Client: The target is a bacterial Knr4/Smi1-like domain-containing protein: METITQLLNEIEKSLQQLDHSCLVHLNPGISSQQIQELFEKIPLQPTQDLRALYTWRNGSEDSEGITLGELAFFPGFYLMSLEESIQTYLELRARNGWDKSWFPIFASGGGDFYAMNLTSEGQGQILGFYVFEEEAQVEYWSLKSMLATLKACYEQGIIFRNEQGYLDMDYRKHAEIAHDINPDLKIWLEFLKEI

The starting nanobody is: QVQLQESGGGLVEAGGSLRLSCLGSGLNFEYSSMGWFRQAPGKEREFVASINSSGYRKNYADSVKGRFTISRDNAKNTVYLQMSSLKPEDTAVYYCAGLDDDQNVVWGQGTQVTVSS

Modelled complex:
């Protein structure tokens, strides 16, 4: 069974093989003490999976002169720095449709997020929040299974760089892998039926 | 300064087809989710379809599922709504939706679709 760090290292190899620029823009990992100190600013506690993530790398910032496509960790989304995630959580928790237990990890830059459910009942499930959808849906059972899905998609060439240099993917094949690694999620069952 | 401009509406007979377009400016189109909504006379504006920035994720209202298709061409900063098997109940003003830099919803001016029996 692969660890979060092992999965991230394999995704890093795939990003290097694609010659994708997001690796140049990833901030260095931060210490467990720094992670705890940042989480003290909000009423949520980091899981071990989140600690492993931010110890590996502290995401990227959406900044002038760098396109969001250059930052993308997977199609359409960049890994937020922990500082950005904390600030974004404080802004989102007051908004209609955002649950106070959802901690944003990946951002599109256009209002969409992937977030971890940090309640004990949520067990670290990963939700896709899409601004024009009526409700967020669980898309991966954990950060580990999300990274395993992405790793498999990278290794099989399902995620690739398109003609414009953006990360793109074969969404049907991604859904097949997501369903296999994250069984019994309504979103993938419904997507695959609509072929 | 986000601006959205719909086009392609008109009068069509029941069972017919139309293709709506929405040209966006002033937004980072390839990173933005986009939506189509509609408002019939005397009714609230309702969701029709949405598409994420890559086009990977599409959603439809139950009333249009199987008949309407949302798509996008990021090189042209354009979102489309292909409407087929149109019914008189589809008669409405159709609005394109996006987000500005403050994450407020921005609407286009709307385009009228009228489906006659």
């Amino acid at each position: 069974m692969e660890t979060i760090t092992q999965l991230l290292n394999e995704i890093e190899k795939s990003l290097q093989q694609l010659d994708h620029s997001c690796l140049v823009h990833l901030n260095p990992g931060i210490s467990s003490q720094q992670i705890q100190e940042l989480f003290e600013k909000i009423p949520l506690q980091p899981t071990q999976d989140l600690r492993a993530l931010y110890t590996w790398r502290n995401g990227s910032e959406d900044s002038e002169g760098i396109t969001l496509g250059e930052l993308a960790f997977f199609p359409g989304f960049y890994l937020m720095s922990l500082e950005e995630s904390i600030q974004t959580y404080l802004e989102l928790r007051a908004r209609n449709g955002w649950d106070k237990s959802w901690f944003p990890i990946f951002a599109s830059g256009g209002g969409d997020f992937y977030a971890m459910n940090l309640t004990s009942e949520g067990q670290g499930q990963i939700l896709g929040f899409y601004v024009f959808e009526e409700e967020a849906q669980v898309e991966y059972w954990s950060l580990k299974s999300m990274l395993a899905t992405l790793k498999a998609c990278y290794e099989q060439g399902i995620i690739f760089r398109n003609e414009q240099g953006y990360l793109d993917m074969d969404y049907r094949k991604h859904a097949e892998i997501a369903h296999d690694i994250n069984p019994d999620l309504k979103i993938w069952l419904e997507f695959l039926k609509e072929i | 300064q986000v601006q959205l401009q719909e086009s392609g509406g008109g009068l069509v007979e029941a069972g017919g087809s139309l293709r709506l377009s929405c040209l966006g400016s002033g937004l980072n189109f390839e990173y933005s989710s986009m939506g189509w909504f509609r408002q019939a006379p005397g009714k609230e504006r309702e969701f029709v379809a949405s598409i994420n920035s890559s086009g990977y994720r599409k959603n439809y209202a139950d009333s249009v599922k199987g008949r309407f298709t949302i798509s996008r061409d990021n090189a042209k900063n354009t979102v489309y709504l292909q409407m087929s098997s149109l019914k008189p109940e589809d008669t409405a003003v159709y609005y394109c939706a996006g987000l500005d830099d403050d994450q407020n919803v921005v609407w286009g001016q709307g385009t009228q679709v009228t489906v006659s029996s």

Consultant: All structures and binding effects discussed here are predicted by computation, and none is measured.

Client: Numbering sequentially along each chain, what does N59->Y do in the binder's CDR2?

Consultant: It is computed to be unfavorable, so the starting design remains the baseline. N59 lies against the target's E133 and hydrogen bonds to it. A tyrosine may be too bulky for that arrangement, but the mutant has no reliable pose to confirm this.

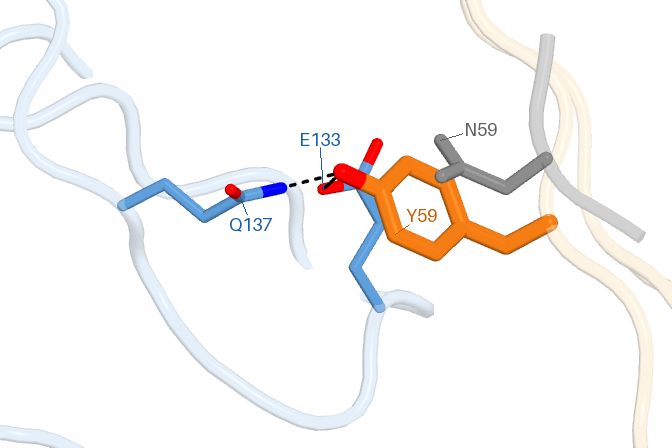
N59->Y near target E133 and Q137, with the old side chain in gray, the new one in orange and target residues in blue. Throughout, dashed lines are the polar contacts of just the one model drawn; a bond that most other predictions lack is treated as absent in the text.

Client: What about Y31->F in CDR1?

Consultant: It ranks about level and is not kept. Y31 rests on the target's L68, while phenylalanine also reaches G69 and Y166. Elsewhere, a salt bridge from binder K65 to target E194 disappears. The hydroxyl seems dispensable here.

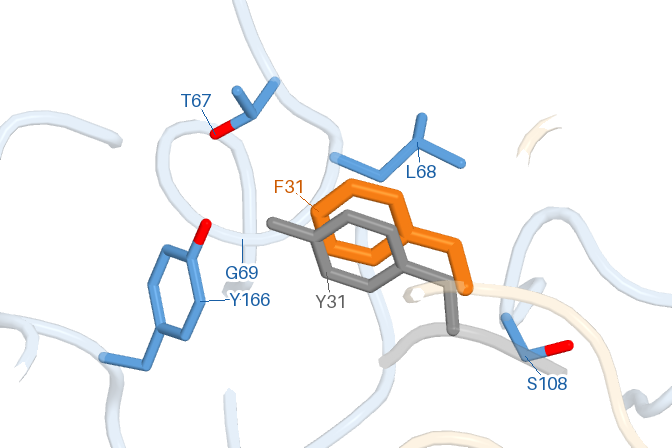
Y31->F with target T67, L68, G69, S108 and Y166.

Client: And Q103->L in CDR3?

Consultant: Predicted affinity rises, and this mutant becomes the baseline. Glutamine only grazes the target's R95 and G111. Leucine settles against target F113, and its backbone hydrogen bonds to R95. A nonpolar side chain probably suits that aromatic neighbor better. The gain comes even though binder K65 loses its salt bridge.

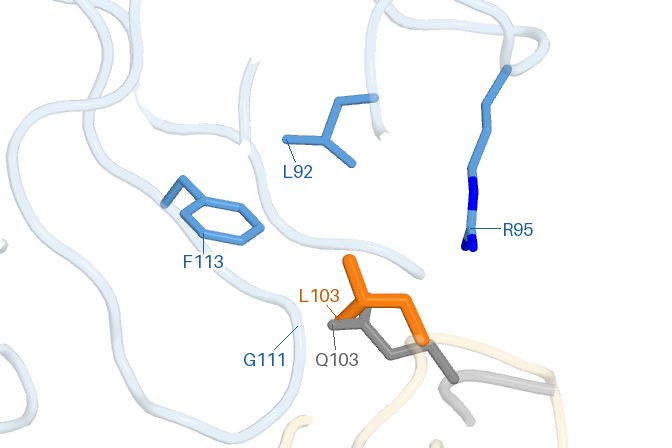
Q103->L among target L92, R95, G111 and F113.

Client: With L103 in place, how does Y31->L fare?

Consultant: It underperforms in silico. In this baseline, Y31 contacts the target's L68 and G69, hydrogen bonds to the G69 backbone, and uses its own backbone to bond to target S108. Leucine retains only L68, adding a backbone hydrogen bond with target G110, and the binder's K65 salt bridge returns. A flat ring may cover this patch better than a branched chain, and Y31 stays.

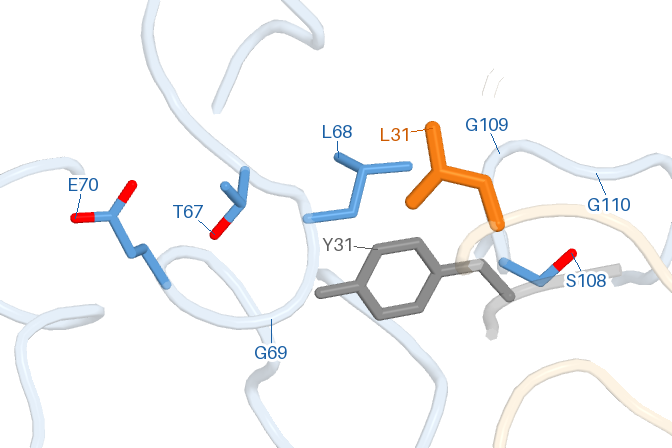
Y31->L beside target L68, G69, S108 and G110.

Client: What happens with Y31->S/L103->V?

Consultant: Predicted affinity falls sharply, and the mutant cannot be placed on the target with confidence. Serine removes the ring that meets target L68 and G69, while valine shortens the side chain that reaches F113. Either loss could be responsible, and neither mutation is kept.

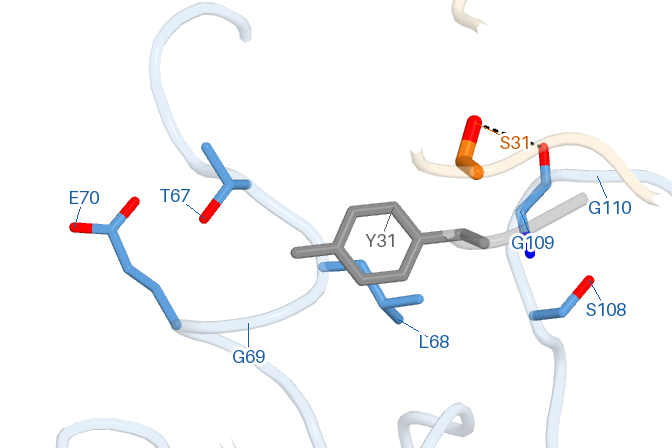
Y31->S near target L68, G69, S108 and G110.

Client: How does Y31->F do on the baseline carrying L103?

Consultant: Predicted affinity is essentially unchanged, so the baseline stands. Phenylalanine gives up the hydrogen bonds to target G69 and S108, but still lies against L68 and G69 and adds Y166. Set beside the leucine result, this suggests that the ring matters more than those bonds.

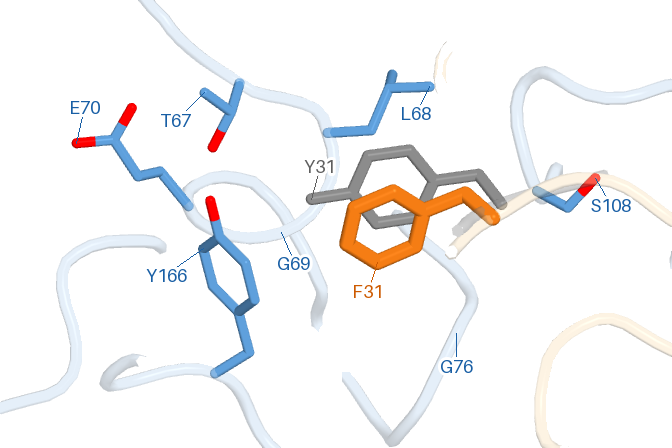
Y31->F with target L68, G69, G76, S108 and Y166.

Client: And the pair Y31->F/Y56->W?

Consultant: It is computed to be about neutral and is set aside. F31 keeps the contacts with target L68 and G69 and the backbone bond to S108. In CDR2, Y56 touches target Y171 and F191 and hydrogen bonds to the Y171 backbone. Tryptophan trades that bond for contact with target W188, with no evident net benefit.

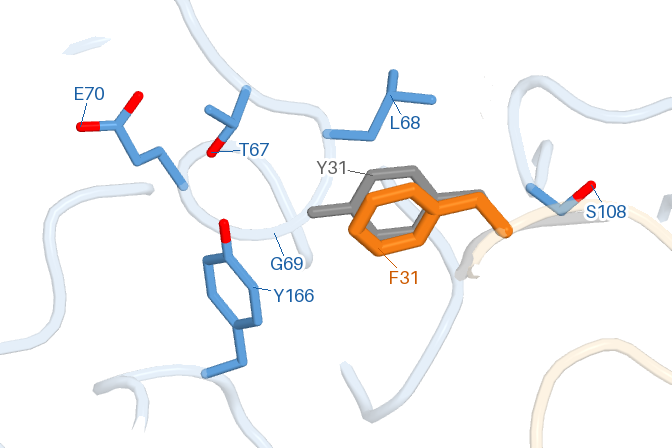
Y31->F alongside target L68, G69, E70, S108 and Y166.

Client: What does L99->V do in CDR3?

Consultant: It outperforms the baseline in silico and is carried forward. Both side chains contact the target's V131 and F132, but valine meets G110 in place of G111. Binder Y31 also loses its backbone bond to target S108. The shorter side chain may fit these loops more comfortably, though the contacts alone do not explain the gain.

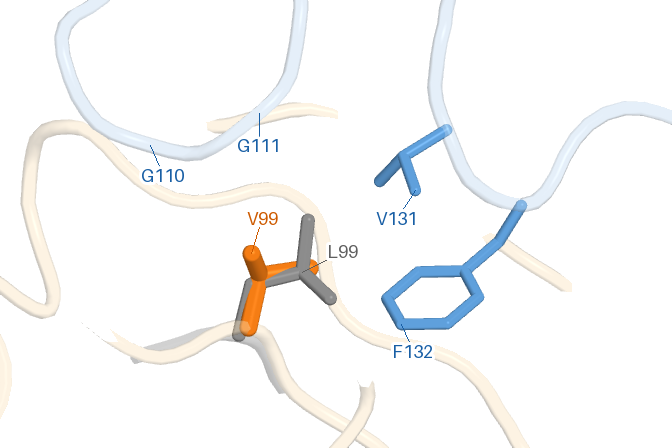
L99->V with target G110, G111, V131 and F132.

Client: How about S54->I/R57->Y in CDR2?

Consultant: That mutant ranks far lower and is dropped. Isoleucine makes fuller contact with target Y171 than serine does. However, R57 lies along target Y130 and forms salt bridges with E133 and E139, whereas tyrosine only touches and hydrogen bonds to E133. Binder S50, N52 and Y56 also lose contact with target F132, Y130 and F191, respectively. Removing a positive charge beside the glutamates is the likely cause, although the mutations are not separated.

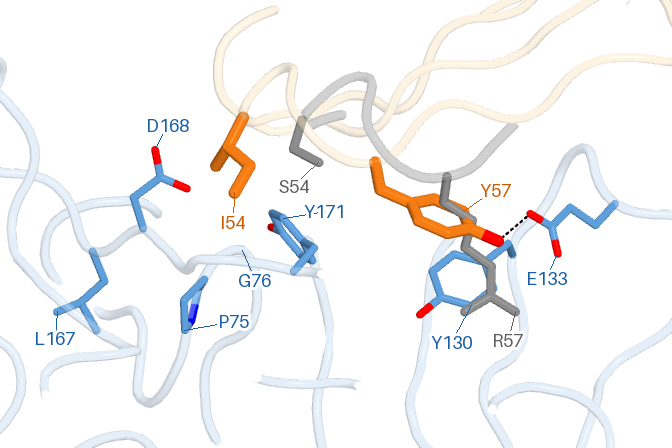
S54->I/R57->Y near target Y130, E133 and Y171.

Client: What is the result for Y31->V/R57->N?

Consultant: It is computed to be strongly unfavorable, and the baseline holds. No dependable pose emerges, so any explanation rests on the old contacts. Valine lacks the ring that sits on target L68, and asparagine has neither the charge nor the reach that arginine offers target E133 and E139.

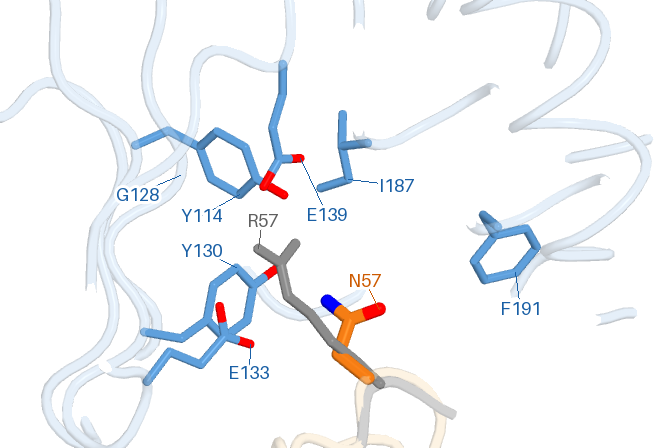
R57->N laid onto the earlier design's pose, near target Y130, E133 and E139.

Client: And Y56->D alone?

Consultant: Predicted affinity holds steady, and Y56 is retained. Tyrosine contacts target Y171 and F191, while aspartate keeps only Y171. That such a different side chain is tolerated suggests the ring at this position contributes little overall.

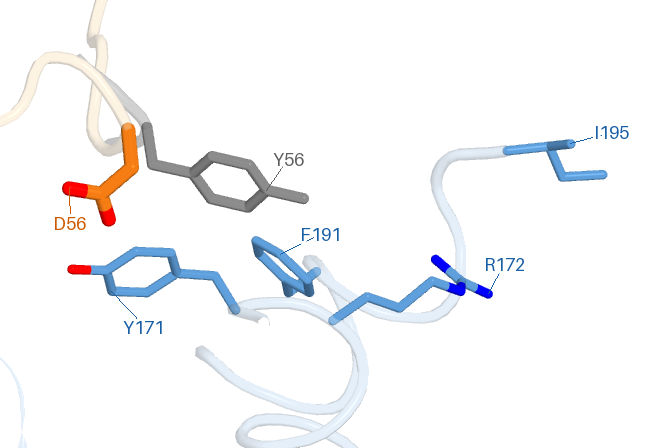
Y56->D with target Y171, R172, F191 and I195.

Client: What comes of M34->I/S53->G?

Consultant: The pair ranks higher and joins the baseline, though its direct contacts do not say why. Binder position 34 only brushes target F132 before and after, and position 53 has no consistent partner. Elsewhere, binder N28 gains contact with target L68, and V99 loses target G110. CDR1 and CDR2 may settle differently, but neither mutation can be credited alone.

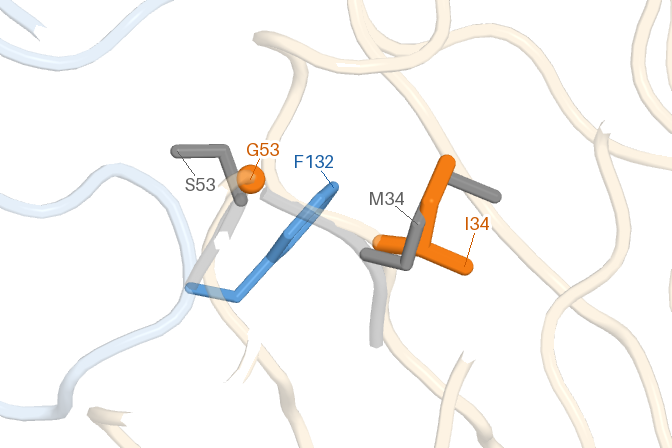
M34->I/S53->G shown with target F132.

Client: How does G35->L/N59->E compare?

Consultant: It underperforms badly in silico, with no trustworthy pose, and is discarded. G35 sits at the edge of target F132, where there may be no room for leucine. Glutamate replaces a hydrogen bond donor to target E133 with a like charge. Crowding, repulsion or both could account for the result.

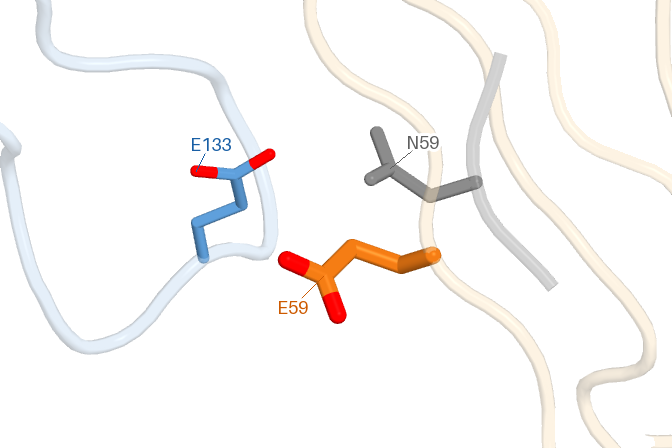
N59->E beside target E133.

Client: What about Y31->F/N52->D?

Consultant: This pair is computed to be favorable and becomes the baseline. F31 loses the hydrogen bond to target G69, stays against L68 and G69, and adds Y166. D52 rests on target Y130 just as asparagine does, while binder V99 regains target G110 and leaves F132. Because Y31->F is neutral on earlier baselines, D52 or the combination may be responsible, but no mutant isolates it.

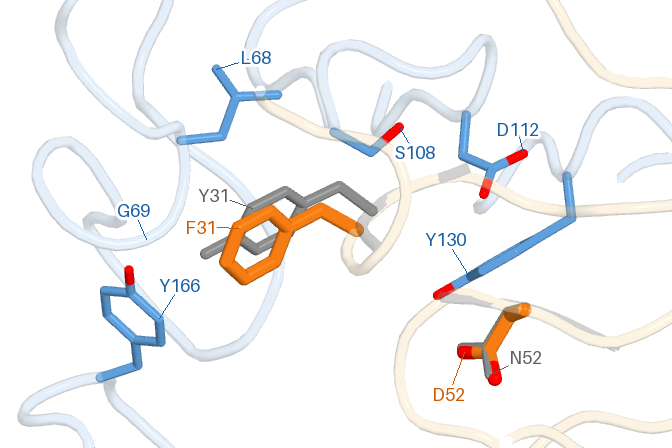
Y31->F/N52->D with target L68, G69, D112, Y130 and Y166.

Client: And E30->L in CDR1?

Consultant: It ranks about the same, so E30 stays. Glutamate only skims target Y166, and leucine finds no lasting contact. Binder N28 shifts its hydrogen bond from the backbone of target L68 to that of G109. Position 30 appears peripheral.

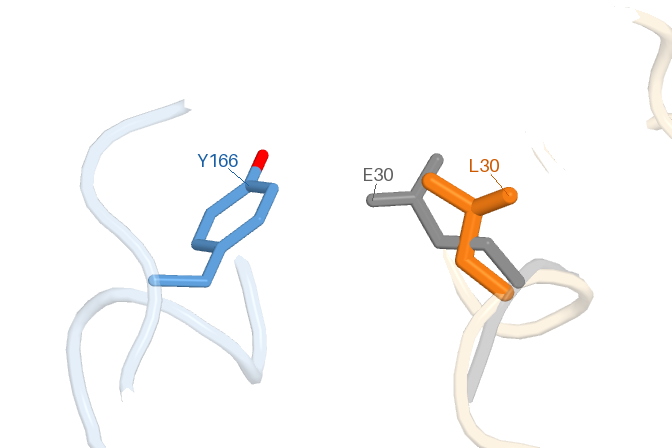
E30->L near target Y166.

Client: What does S32->Y/R57->I give?

Consultant: Predicted affinity falls steeply, and the baseline is kept. Tyrosine lies against target G109 and G110, where serine hardly reaches G110. Isoleucine still touches target Y130 and E133 but cannot form arginine's salt bridges, and binder N59 loses its hydrogen bond to E133. Added packing apparently cannot replace the polar interactions at this acidic patch, although Y32 could carry its own cost.

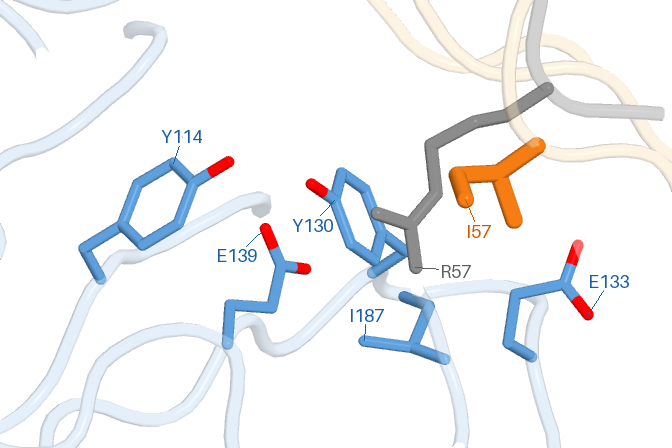
R57->I among target Y114, Y130, E133, E139 and I187.

Client: And F31->L/Y56->A?

Consultant: It ranks lower and is not adopted. L31 keeps target L68 and picks up G76, but loses G69 and Y166. A56 keeps target Y171 while losing F191 and I195. Binder N28 also loses its bond to the target's L68 backbone, although binder V99 and V105 gain contact with target F132. The earlier single mutations point toward the missing ring at 31, without excluding a cost from alanine.

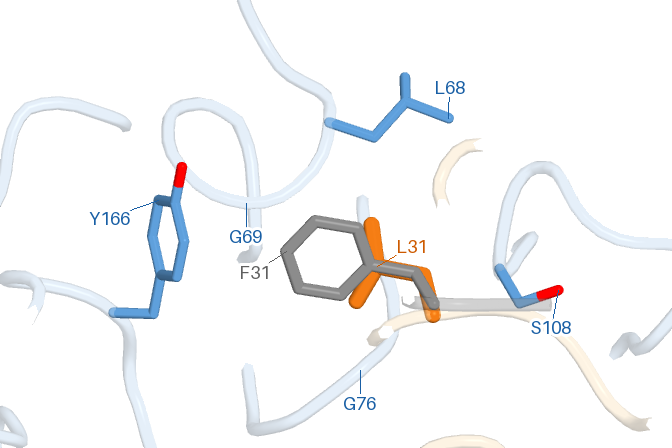
F31->L with target L68, G69, G76, S108 and Y166.

Client: Which design comes out best overall?

Consultant: The one carrying Y31->F/M34->I/N52->D/S53->G/L99->V/Q103->L. It ranks far higher than the start, and its interface is predicted with confidence: QVQLQESGGGLVEAGGSLRLSCLGSGLNFEFSSIGWFRQAPGKEREFVASIDGSGYRKNYADSVKGRFTISRDNAKNTVYLQMSSLKPEDTAVYYCAGVDDDLNVVWGQGTQVTVSS

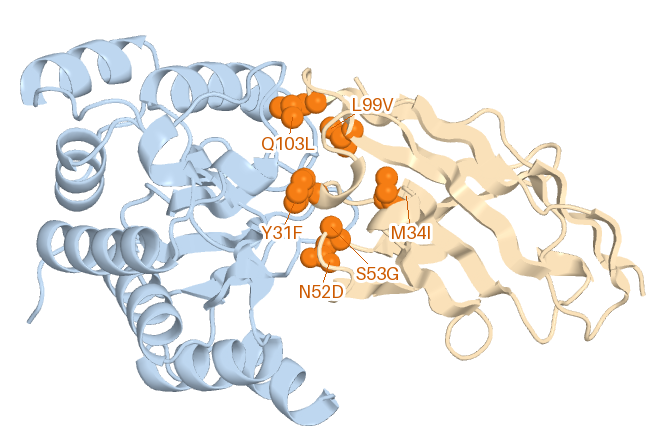
The final complex, with the target in pale blue, the binder in pale orange and side chains that differ from the start as orange spheres.

Client: What does this target want from a binder, then?

Consultant: The predictions favor polar partners for its acidic residues and well-sized nonpolar groups around them. Binder R57 supplies a long, positive side chain for target E133 and E139, while N59 offers E133 a compact hydrogen bond donor. At binder position 31, either phenylalanine or tyrosine suits target L68 and G69. In CDR3, leucine is favored at 103, against target L92 and F113, and the smaller valine at 99, against target G110, G111 and V131.

Binder S33, F37, S50 and A97 surround target F132 in the model, with S33 also hydrogen bonding to target D112, though no mutant tests them. The binder's I34 with G53, and D52 with F31, are supported only as pairs, while positions 30 and 56 look tolerant.

The predictions argue against nonaromatic residues at binder position 31 and tyrosine at 59. They also disfavor every mutant that replaces R57, and the one combining bulk at 35 with an acid at 59, although those warnings come from paired mutations.